Q: What is the starting design, and how does it sit on its target?

A: It is a 114-residue nanobody against an SCP domain-containing protein from Haemonchus placei. Every structure and every verdict on binding here comes from computation, not measurement.

Target: MYTNDLVWSDEWAKKALDWAKSPEYSENVDPDLVVAGRRLIDNASDKPVWKKILDVLEDQFDEAEAELESLPPGTVYGCSGYMGTRNTKDDYVTAVCLYEKQ

Starting nanobody: QVQLVESGGGLVQVGGSLRLSCVVSGSNFSRKEVGWYRQAPGKRREMVADIYPNGLTFYAGSVKGRFTISRDNAKKTSYLQMNNVKPEDTGVYYCRLVAGRKYWGQGTQVTVSS

The two are predicted to dock like this:
């Protein structure tokens, strides 16, 4: 079973972006597997956004390794990251991947 | 097997307070997002509050400033403190865990009376 047997879906990437923006949008989707994380941004950090997103996902992929390896070939998926400030002083990075078995 | 058990629901007067609890078993709770949703009769279930492992929270606009979500990772429990409750807060409150997929508890009824 290879990870490159998974099929990227722009539709699922859009759903992942919505989920990453706020948990309120997660009720509108029903994936077979969610890999997601969110971290507060250290204002002193000089890391590029893509590295901050990758850091969030790496921990979550490690935790979900068994589930990810069990996905059948042809599973569609999409991932997105969202970096934002809610109407508060907190900055955060959220990364979400959503998977749907066919 | 993941299980979520809500408790603390009941009858509360307008302006009163109530604290809901959700005990989670069968999952590594400390690393998972947990939230509270509610469903009023005839309405869709809606997000009330959500809390991430690192303590970052979200609230629906209708409850912001009145409700507080918290978690105790040692007890594998999420709490929803409901203050200054209003009639529109009446509904079944569900705990949700995101652990690979979405897991739901059975719900606990909250009824706000005048």
């Amino acid at each position: 079973m290879y990870t490159n047997d998974l099929v990227w879906s722009d539709e699922w990437a859009k759903k992942a972006l919505d989920w990453a923006k706020s948990p309120e949008y997660s009720e509108n989707v029903d994936p077979d597997l969610v890999v997601a994380g969110r971290r507060l941004i250290d204002n002193a950090s000089d890391k590029p956004v893509w590295k901050k997103i990758l850091d969030v996902l790496e921990d979550q992929f490690d935790e979900a390794e068994a589930e990810l390896e069990s996905l059948p070939p042809g599973t569609v998926y999409g991932c997105s990251g969202y970096m934002g400030t809610r109407n508060t002083k907190d900055d955060y990075v959220t990364a979400v991947c959503l998977y749907e078995k066919q | 097997q993941v299980q979520l058990v809500e408790s603390g629901g009941g009858l509360v007067q307008v302006g009163g307070s109530l604290r809901l609890s959700c005990v989670v078993s069968g999952s590594n709770f400390s690393r998972k997002e947990v939230g509270w949703y509610r469903q009023a009769p005839g309405k869709r279930r809606e997000m009330v509050a959500d809390i991430y492992p690192n303590g970052l929270t979200f609230y629906a606009g209708s409850v912001k400033g009145r409700f507080t979500i918290s978690r105790d990772n040692a007890k594998k429990t999420s709490y929803l403190q409901m203050n200054n409750v209003k009639p529109e807060d009446t509904g079944v409150y569900y705990c949700r865990l995101v652990a690979g997929r979405k897991y739901w508890g059975q719900g606990t009824q909250v009824t706000v009376s005048s």

Numbering runs sequentially along each chain, without an antibody scheme. The binder's CDR1 forms salt bridges from Arg31 and Lys32 to the target's helical Glu63. CDR2 gathers around the target's Arg38, on a strand. CDR3 meets target Trp19, Ser26, Val29 and Val34, while the framework rests against the helix carrying target Pro23, Glu24 and Glu27.

Q: Could Tyr52Gln give the binder a tighter hold on the target?

A: No, the predicted hold is far looser. In the parent, the best design so far, this CDR2 tyrosine lies against target Arg38. The mutant has no reliable pose. Glutamine is polar and flexible, so it probably offers too little nonpolar surface for the arginine to rest on.

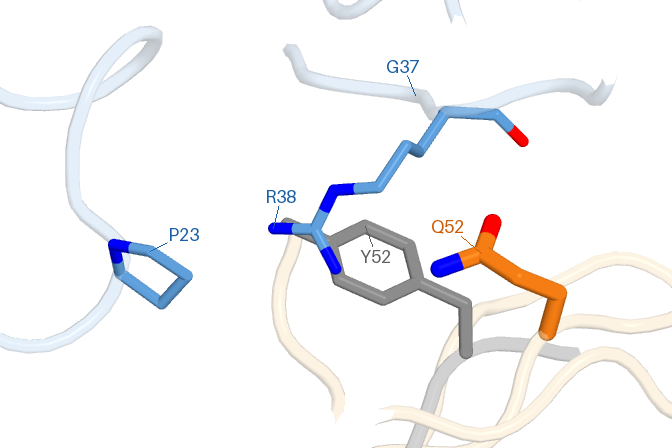
Tyr52Gln near target Pro23, Gly37 and Arg38, with the old side chain gray, the new one orange and target residues blue. The close-ups each come from a single predicted structure, whose polar contacts are dashed; the text follows the consensus of the predictions, so the two can differ.

Q: Is the mutant with Arg31Asp, Phe58Val and Gly100Trp an improvement over the parent?

A: No, it is a large predicted step backward, with no dependable placement. The parent's Arg31 pairs with target Glu63, which aspartate would likely repel. Its Phe58 covers target Ser22, Pro23 and Arg38, and its Gly100 makes a backbone hydrogen bond with target Val34. All three change together, so none can be singled out.

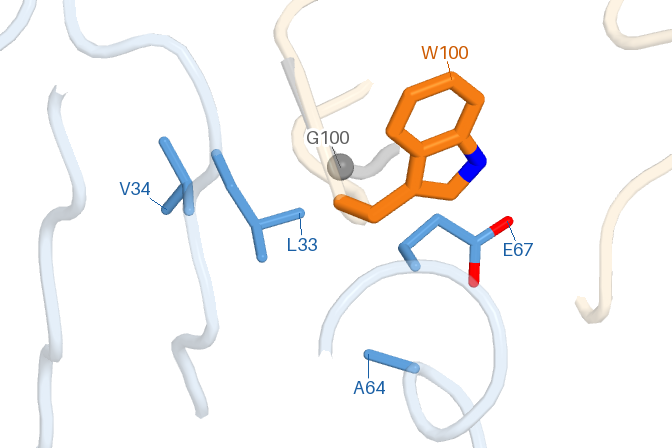
Gly100Trp beside target Leu33, Val34, Ala64 and Glu67.

Q: Is Tyr59Ile expected to enhance or reduce affinity?

A: It is expected to do neither. Neither side chain at this CDR2 position keeps steady contact with the target, which plausibly explains the indifference. The parent stays.

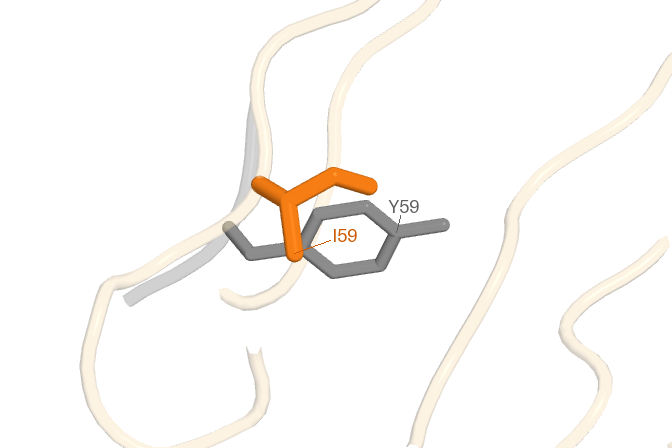
Tyr59Ile, with no target residue close enough to draw.

Q: What do Lys32Leu, Tyr52Leu and Arg96Lys together do to complex formation?

A: They are predicted to leave it about the same, and are not kept. Binder Leu32 gives up the salt bridge to target Glu63 and only grazes Gln60. Leu52 still lies against target Arg38, and Lys96 retains the hydrogen bond to target Ser26.

Elsewhere, binder Glu33 and Asp50 gain salt bridges to target Arg38, and binder Arg31 gains one to target Asp59 while losing its packing against Glu63. The framework's Tyr37 loses its hydrogen bonds to target Pro23 and Ser26. Gains and losses may roughly cancel.

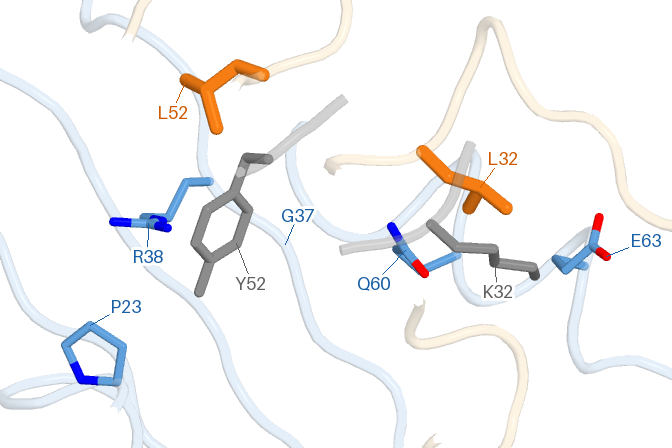
Tyr52Leu and Lys32Leu with target Pro23, Arg38, Gln60 and Glu63.

Q: Does combining Tyr52Arg, Phe58Met and Arg96Tyr enhance binding?

A: No, predicted binding falls sharply, and the pose is uncertain. Two binder rings that meet target Arg38 are removed, and Arg52 would bring a like charge beside it. The Arg96 side chain that bonds to target Ser26 goes too. Any of these could contribute.

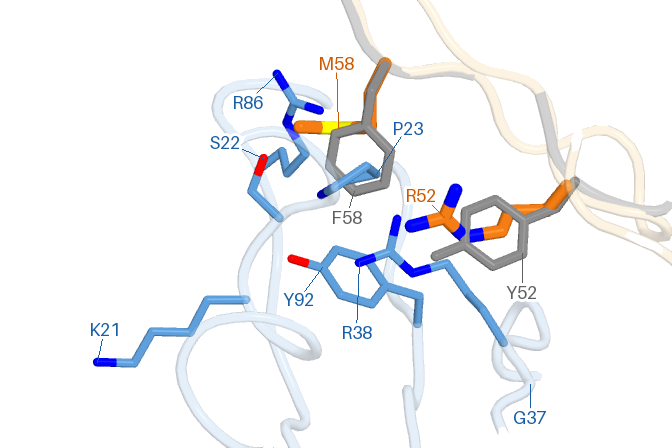
Phe58Met and Tyr52Arg, laid onto the parent's pose, near target Pro23, Arg38 and Tyr92.

Q: Could Phe58Leu, Val98Ser and Lys102Arg tighten the hold?

A: No, the modelled hold is much looser, with no trustworthy pose. Binder position 58 loses its ring, and serine replaces the valine nestled against target Trp19 and Val34. The parent's Lys102 runs along Trp19 to bond with the backbone of target Ser26 and Val29. Arginine keeps the charge but has a broader tip. The three effects cannot be separated.

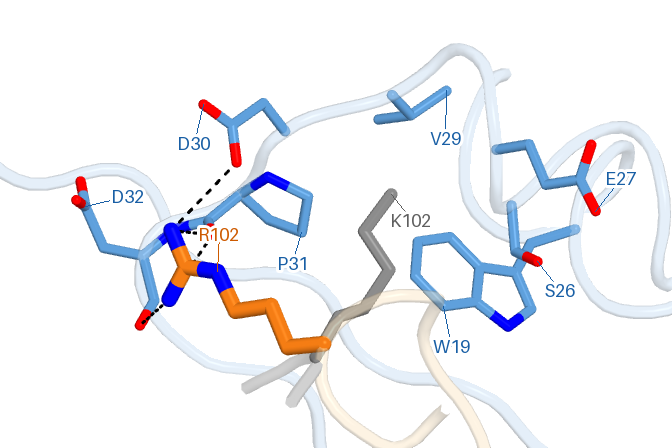
Lys102Arg among target Trp19, Ser26, Glu27 and Val29.

Q: Is Phe58Trp an improvement over the parent?

A: No, it is predicted to be far worse, and the binder finds no convincing position. Tryptophan is still aromatic, but its larger ring system may not fit where phenylalanine sits against target Ser22, Pro23 and Arg38.

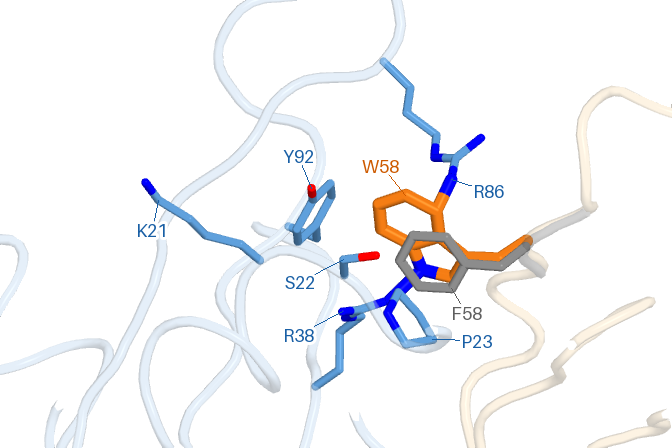
Phe58Trp beside target Ser22, Pro23, Arg38 and Tyr92.

Q: Is Arg96Tyr alone expected to enhance or reduce affinity?

A: It is expected to reduce it greatly, leaving the pose unresolved. This CDR3 arginine hydrogen-bonds to target Ser26, as lysine does in the Arg96Lys combination. A flexible, positive side chain seems to suit this acidic helix better than a rigid, neutral ring.

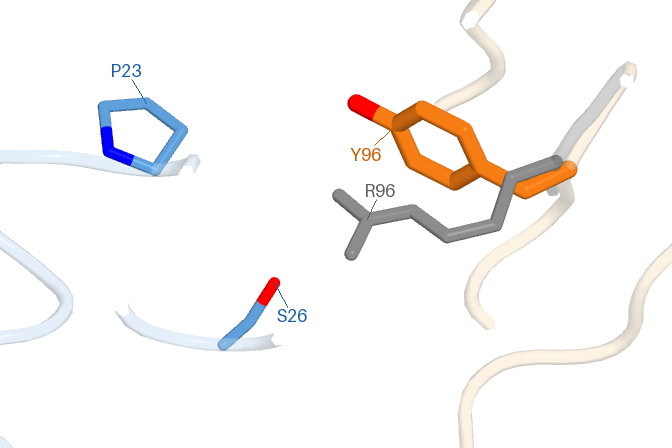
Arg96Tyr near target Pro23 and Ser26.

Q: How does Phe58Val alone affect complex formation?

A: Complex formation is predicted to be strongly disfavoured, with no reliable pose. Valine is probably too short to span target Pro23 and Arg38. Since the larger tryptophan also fares badly, the site appears to select for phenylalanine's size and shape.

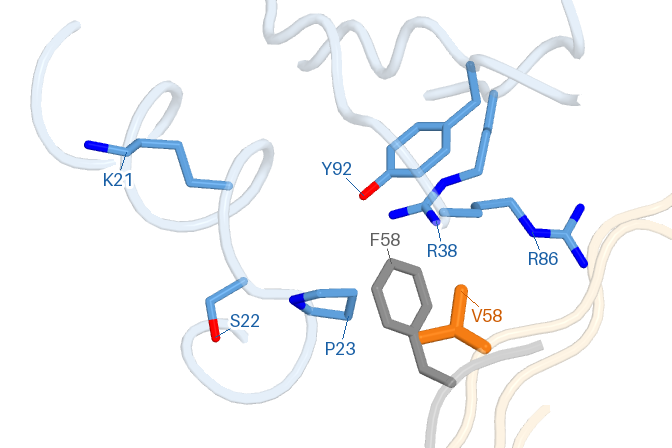
Phe58Val beside target Ser22, Pro23, Arg38 and Tyr92.

Q: Does Lys102His enhance binding?

A: No, computed binding drops steeply, and the placement is doubtful. Lysine lays its carbon chain on target Trp19 and offers its charged tip to the backbone carbonyls of Ser26 and Val29. Histidine, shorter and mostly neutral, likely cannot do both.

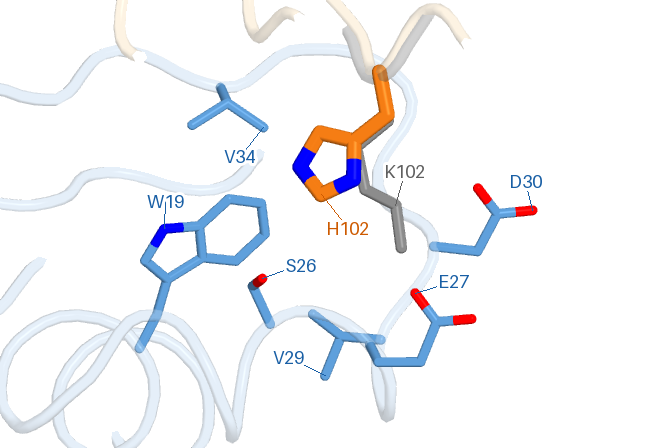
Lys102His, laid onto the parent's pose, near target Trp19, Ser26 and Val29.

Q: Could Gly100Val give a tighter hold?

A: No, the predicted hold is far looser, and no pose is dependable. The parent's CDR3 pairs backbone to backbone with target Val34 here. Valine branches right next to the backbone, which may crowd that pairing.

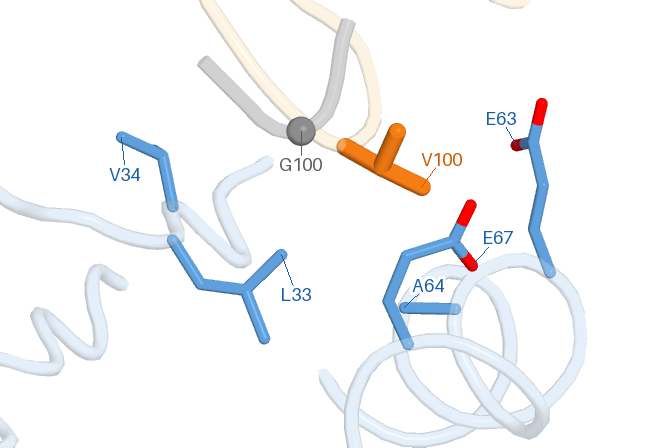
Gly100Val beside target Leu33, Val34, Glu63, Ala64 and Glu67.

Q: Is the mutant with Thr57Gln, Val98Trp and Lys102Met an improvement?

A: No, it is a large step backward in the prediction, without a credible pose. Binder Thr57 only brushes target Arg86. Tryptophan adds much bulk where Val98 meets target Trp19 and Val34, and methionine cannot donate Lys102's hydrogen bonds. The CDR3 mutations are plausible causes, though neither is isolated.

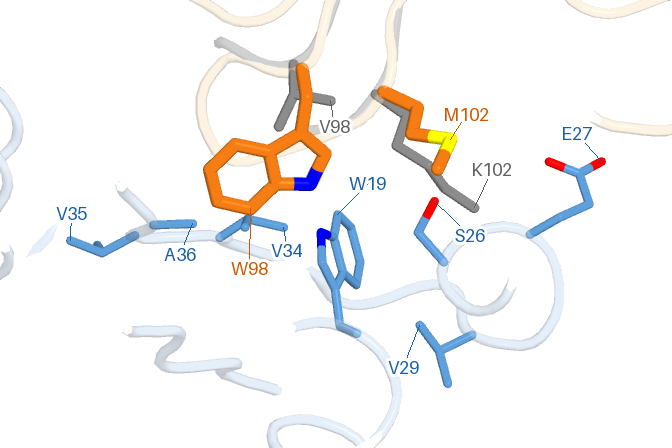
Lys102Met and Val98Trp, laid onto the parent's pose, near target Trp19, Ser26, Val29 and Val34.

Q: Are Arg31Lys, Lys32Phe and Gly100Phe together expected to enhance or reduce affinity?

A: They are expected to enhance it, and this mutant becomes the parent. Binder Phe100 keeps the backbone bond to target Val34 and adds a ring against Leu33, Glu63, Ala64 and Glu67, between strand and helix. CDR1 gives up both salt bridges to target Glu63: Phe32 now leans on that residue, while Lys31 only skims it and Gln60. Binder Lys102 gains a salt bridge to target Glu27, and Phe58 loses touch with target Ser22.

The new packing seems to outweigh the lost charge pairs, but the credit belongs to the trio.

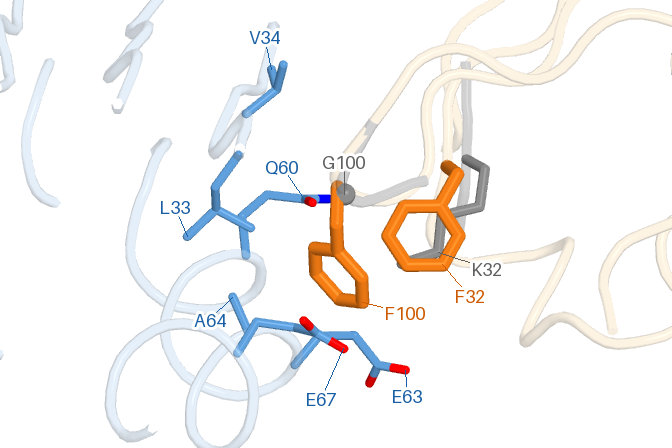
Gly100Phe and Lys32Phe with target Leu33, Val34, Glu63, Ala64 and Glu67.

Q: What does Phe100Leu do to complex formation?

A: It is predicted to disfavour it. Of the ring's partners, leucine keeps only target Glu67, and the backbone bond to Val34 disappears. Binder Tyr52 picks up target Gly37, but Asp50 leaves target Pro23 and Lys102 loses its salt bridge to target Glu27. Hydrophobicity alone seems insufficient without the ring's reach and flat face.

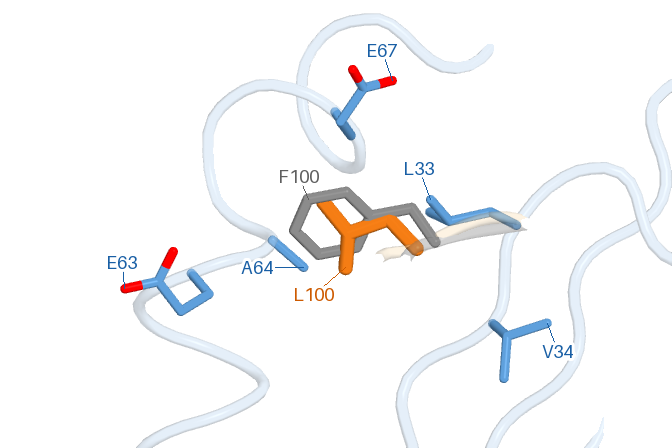
Phe100Leu beside target Leu33, Val34, Glu63, Ala64 and Glu67.

Q: Does Asn54Asp enhance binding?

A: Yes, predicted binding rises greatly, and the mutation joins the parent. In the preceding parent, this CDR2 asparagine makes only glancing contact with target Arg38, Arg39 and Leu40. Aspartate rests against Leu40 and hydrogen-bonds to its backbone, and binder Leu56 also settles onto Leu40.

A carboxylate is a good acceptor for a backbone NH, and the neighbouring arginines may welcome its charge, though no salt bridge from it appears. The gain comes despite binder Val98 and Lys102 losing their packing on target Trp19, and Asp50 its packing on target Pro23.

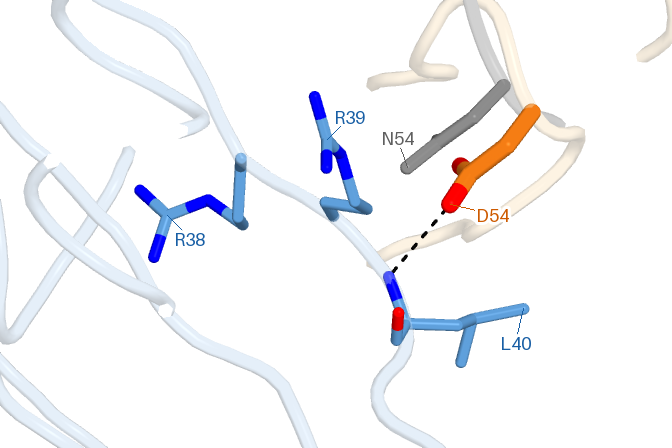
Asn54Asp beside target Arg38, Arg39 and Leu40.

Q: Could Phe32Tyr, Asp50Pro and Tyr52Leu tighten the hold?

A: No, the computed hold is much looser. Binder Tyr32 swaps packing on target Glu63 for a hydrogen bond, and Pro50, like the aspartate, hardly reaches target Pro23. Leu52 still lies against target Arg38 but lacks the hydrogen bond that tyrosine makes in this parent.

Binder Asp54 gains a salt bridge to Arg38 and Val98 regains target Trp19, yet both Asp54 and Leu56 let go of target Leu40. Losing that anchor may be the main cost, though which mutation causes it is unclear.

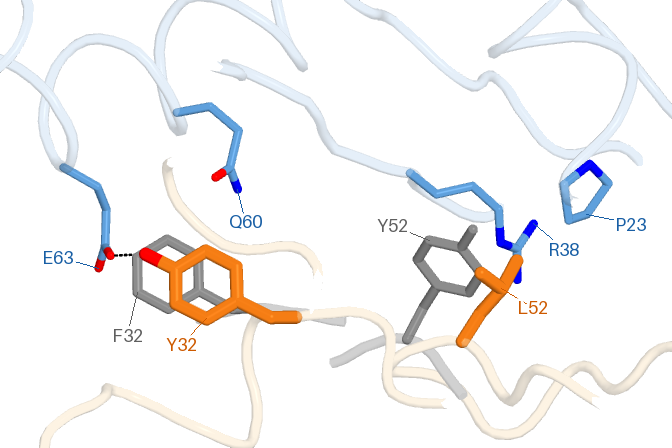
Tyr52Leu and Phe32Tyr with target Pro23, Arg38, Gln60 and Glu63.

Q: Is Val98Tyr an improvement over the parent?

A: No, it is predicted to be a large step backward, with no settled pose. The binder's valine sits against target Val34, near Trp19, and a tyrosine ring probably overfills that space.

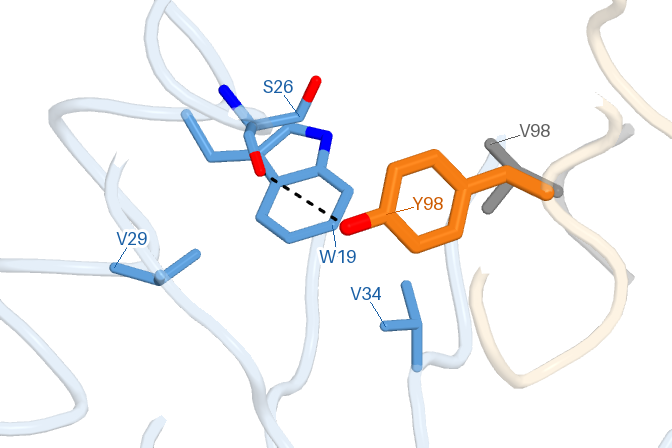
Val98Tyr near target Trp19, Ser26, Val29 and Val34.

Q: Is Phe100Tyr expected to enhance or reduce affinity?

A: It is expected to reduce it. Tyrosine keeps the backbone bond to target Val34 and the packing against Leu33, Ala64 and Glu67, losing only Glu63. That small difference does not fully explain the drop. Perhaps the hydroxyl is partly buried without a partner.

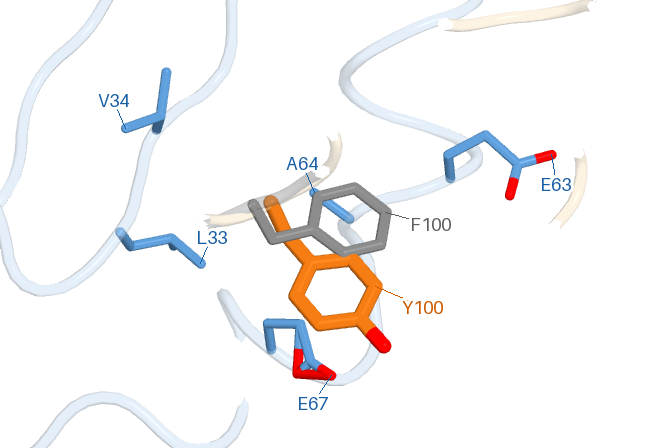
Phe100Tyr beside target Leu33, Val34, Glu63, Ala64 and Glu67.

Q: How do Tyr52Phe, Leu56Ile and Arg101Val together affect complex formation?

A: It is predicted to be strongly disfavoured, and the binder shifts position. Binder Phe52 still meets target Arg38 but cannot hydrogen-bond to it. Ile56 keeps target Leu40 while losing Arg38 and Tyr92, and Val101 forfeits the salt bridge to target Glu67.

Binder Asp54 also leaves Leu40, and Arg96 loses its salt bridge to target Glu27. New links from binder Met47 to Glu27 and from Lys102 to target Asp30 apparently do not compensate. No single mutation can be blamed.

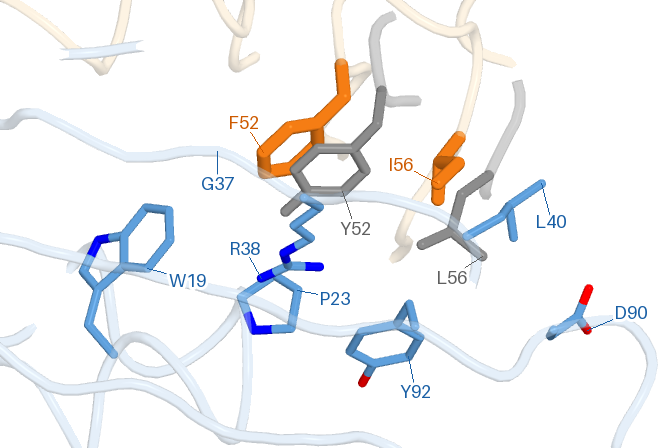
Leu56Ile and Tyr52Phe with target Arg38, Leu40 and Tyr92.

Q: Which design comes out best overall?

A: The one carrying Arg31Lys, Lys32Phe, Asn54Asp and Gly100Phe. Its predicted binding is far better than the starting design's, though the modelled interface is only moderately certain.

Final nanobody: QVQLVESGGGLVQVGGSLRLSCVVSGSNFSKFEVGWYRQAPGKRREMVADIYPDGLTFYAGSVKGRFTISRDNAKKTSYLQMNNVKPEDTGVYYCRLVAFRKYWGQGTQVTVSS

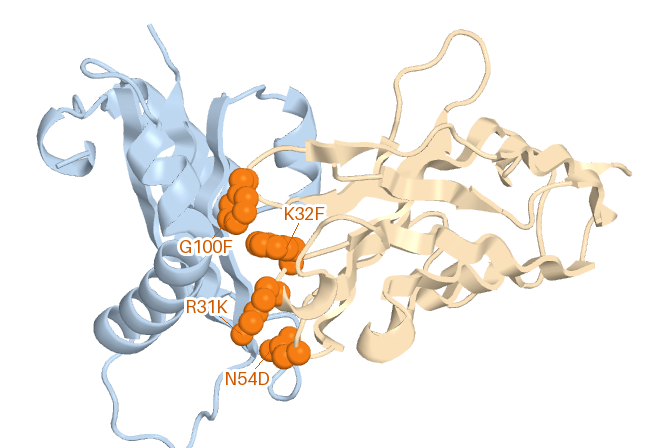
The whole final complex, with the target pale blue, the binder pale orange and side chains that differ from the start as orange spheres.

Q: What does this target want from a binder?

A: Around the target's Arg38 and Leu40, the predictions favour a closely fitted CDR2. Asp54 accepts a bond from the Leu40 backbone, Leu56 covers Arg38, Leu40 and Tyr92, Tyr52 both packs and bonds with Arg38, and Phe58 spans Pro23, Arg38 and Tyr92.

In CDR3 they favour phenylalanine at 100, between target Leu33 and the Glu63 helix with its backbone paired to Val34, and a compact valine at 98. Long, positive side chains suit binder positions 96 and 102, near target Ser26 and Glu27, and Arg101 pairs with target Glu67. CDR1 appears able to do without its salt bridges to Glu63, at least alongside Phe32 and Phe100.

The predictions argue against glutamine at binder position 52, valine or tryptophan at 58, tyrosine at 96 or 98, histidine at 102, and valine, leucine or tyrosine in place of phenylalanine at 100. They also caution against combinations that pull CDR2 off target Leu40, even when new salt bridges appear.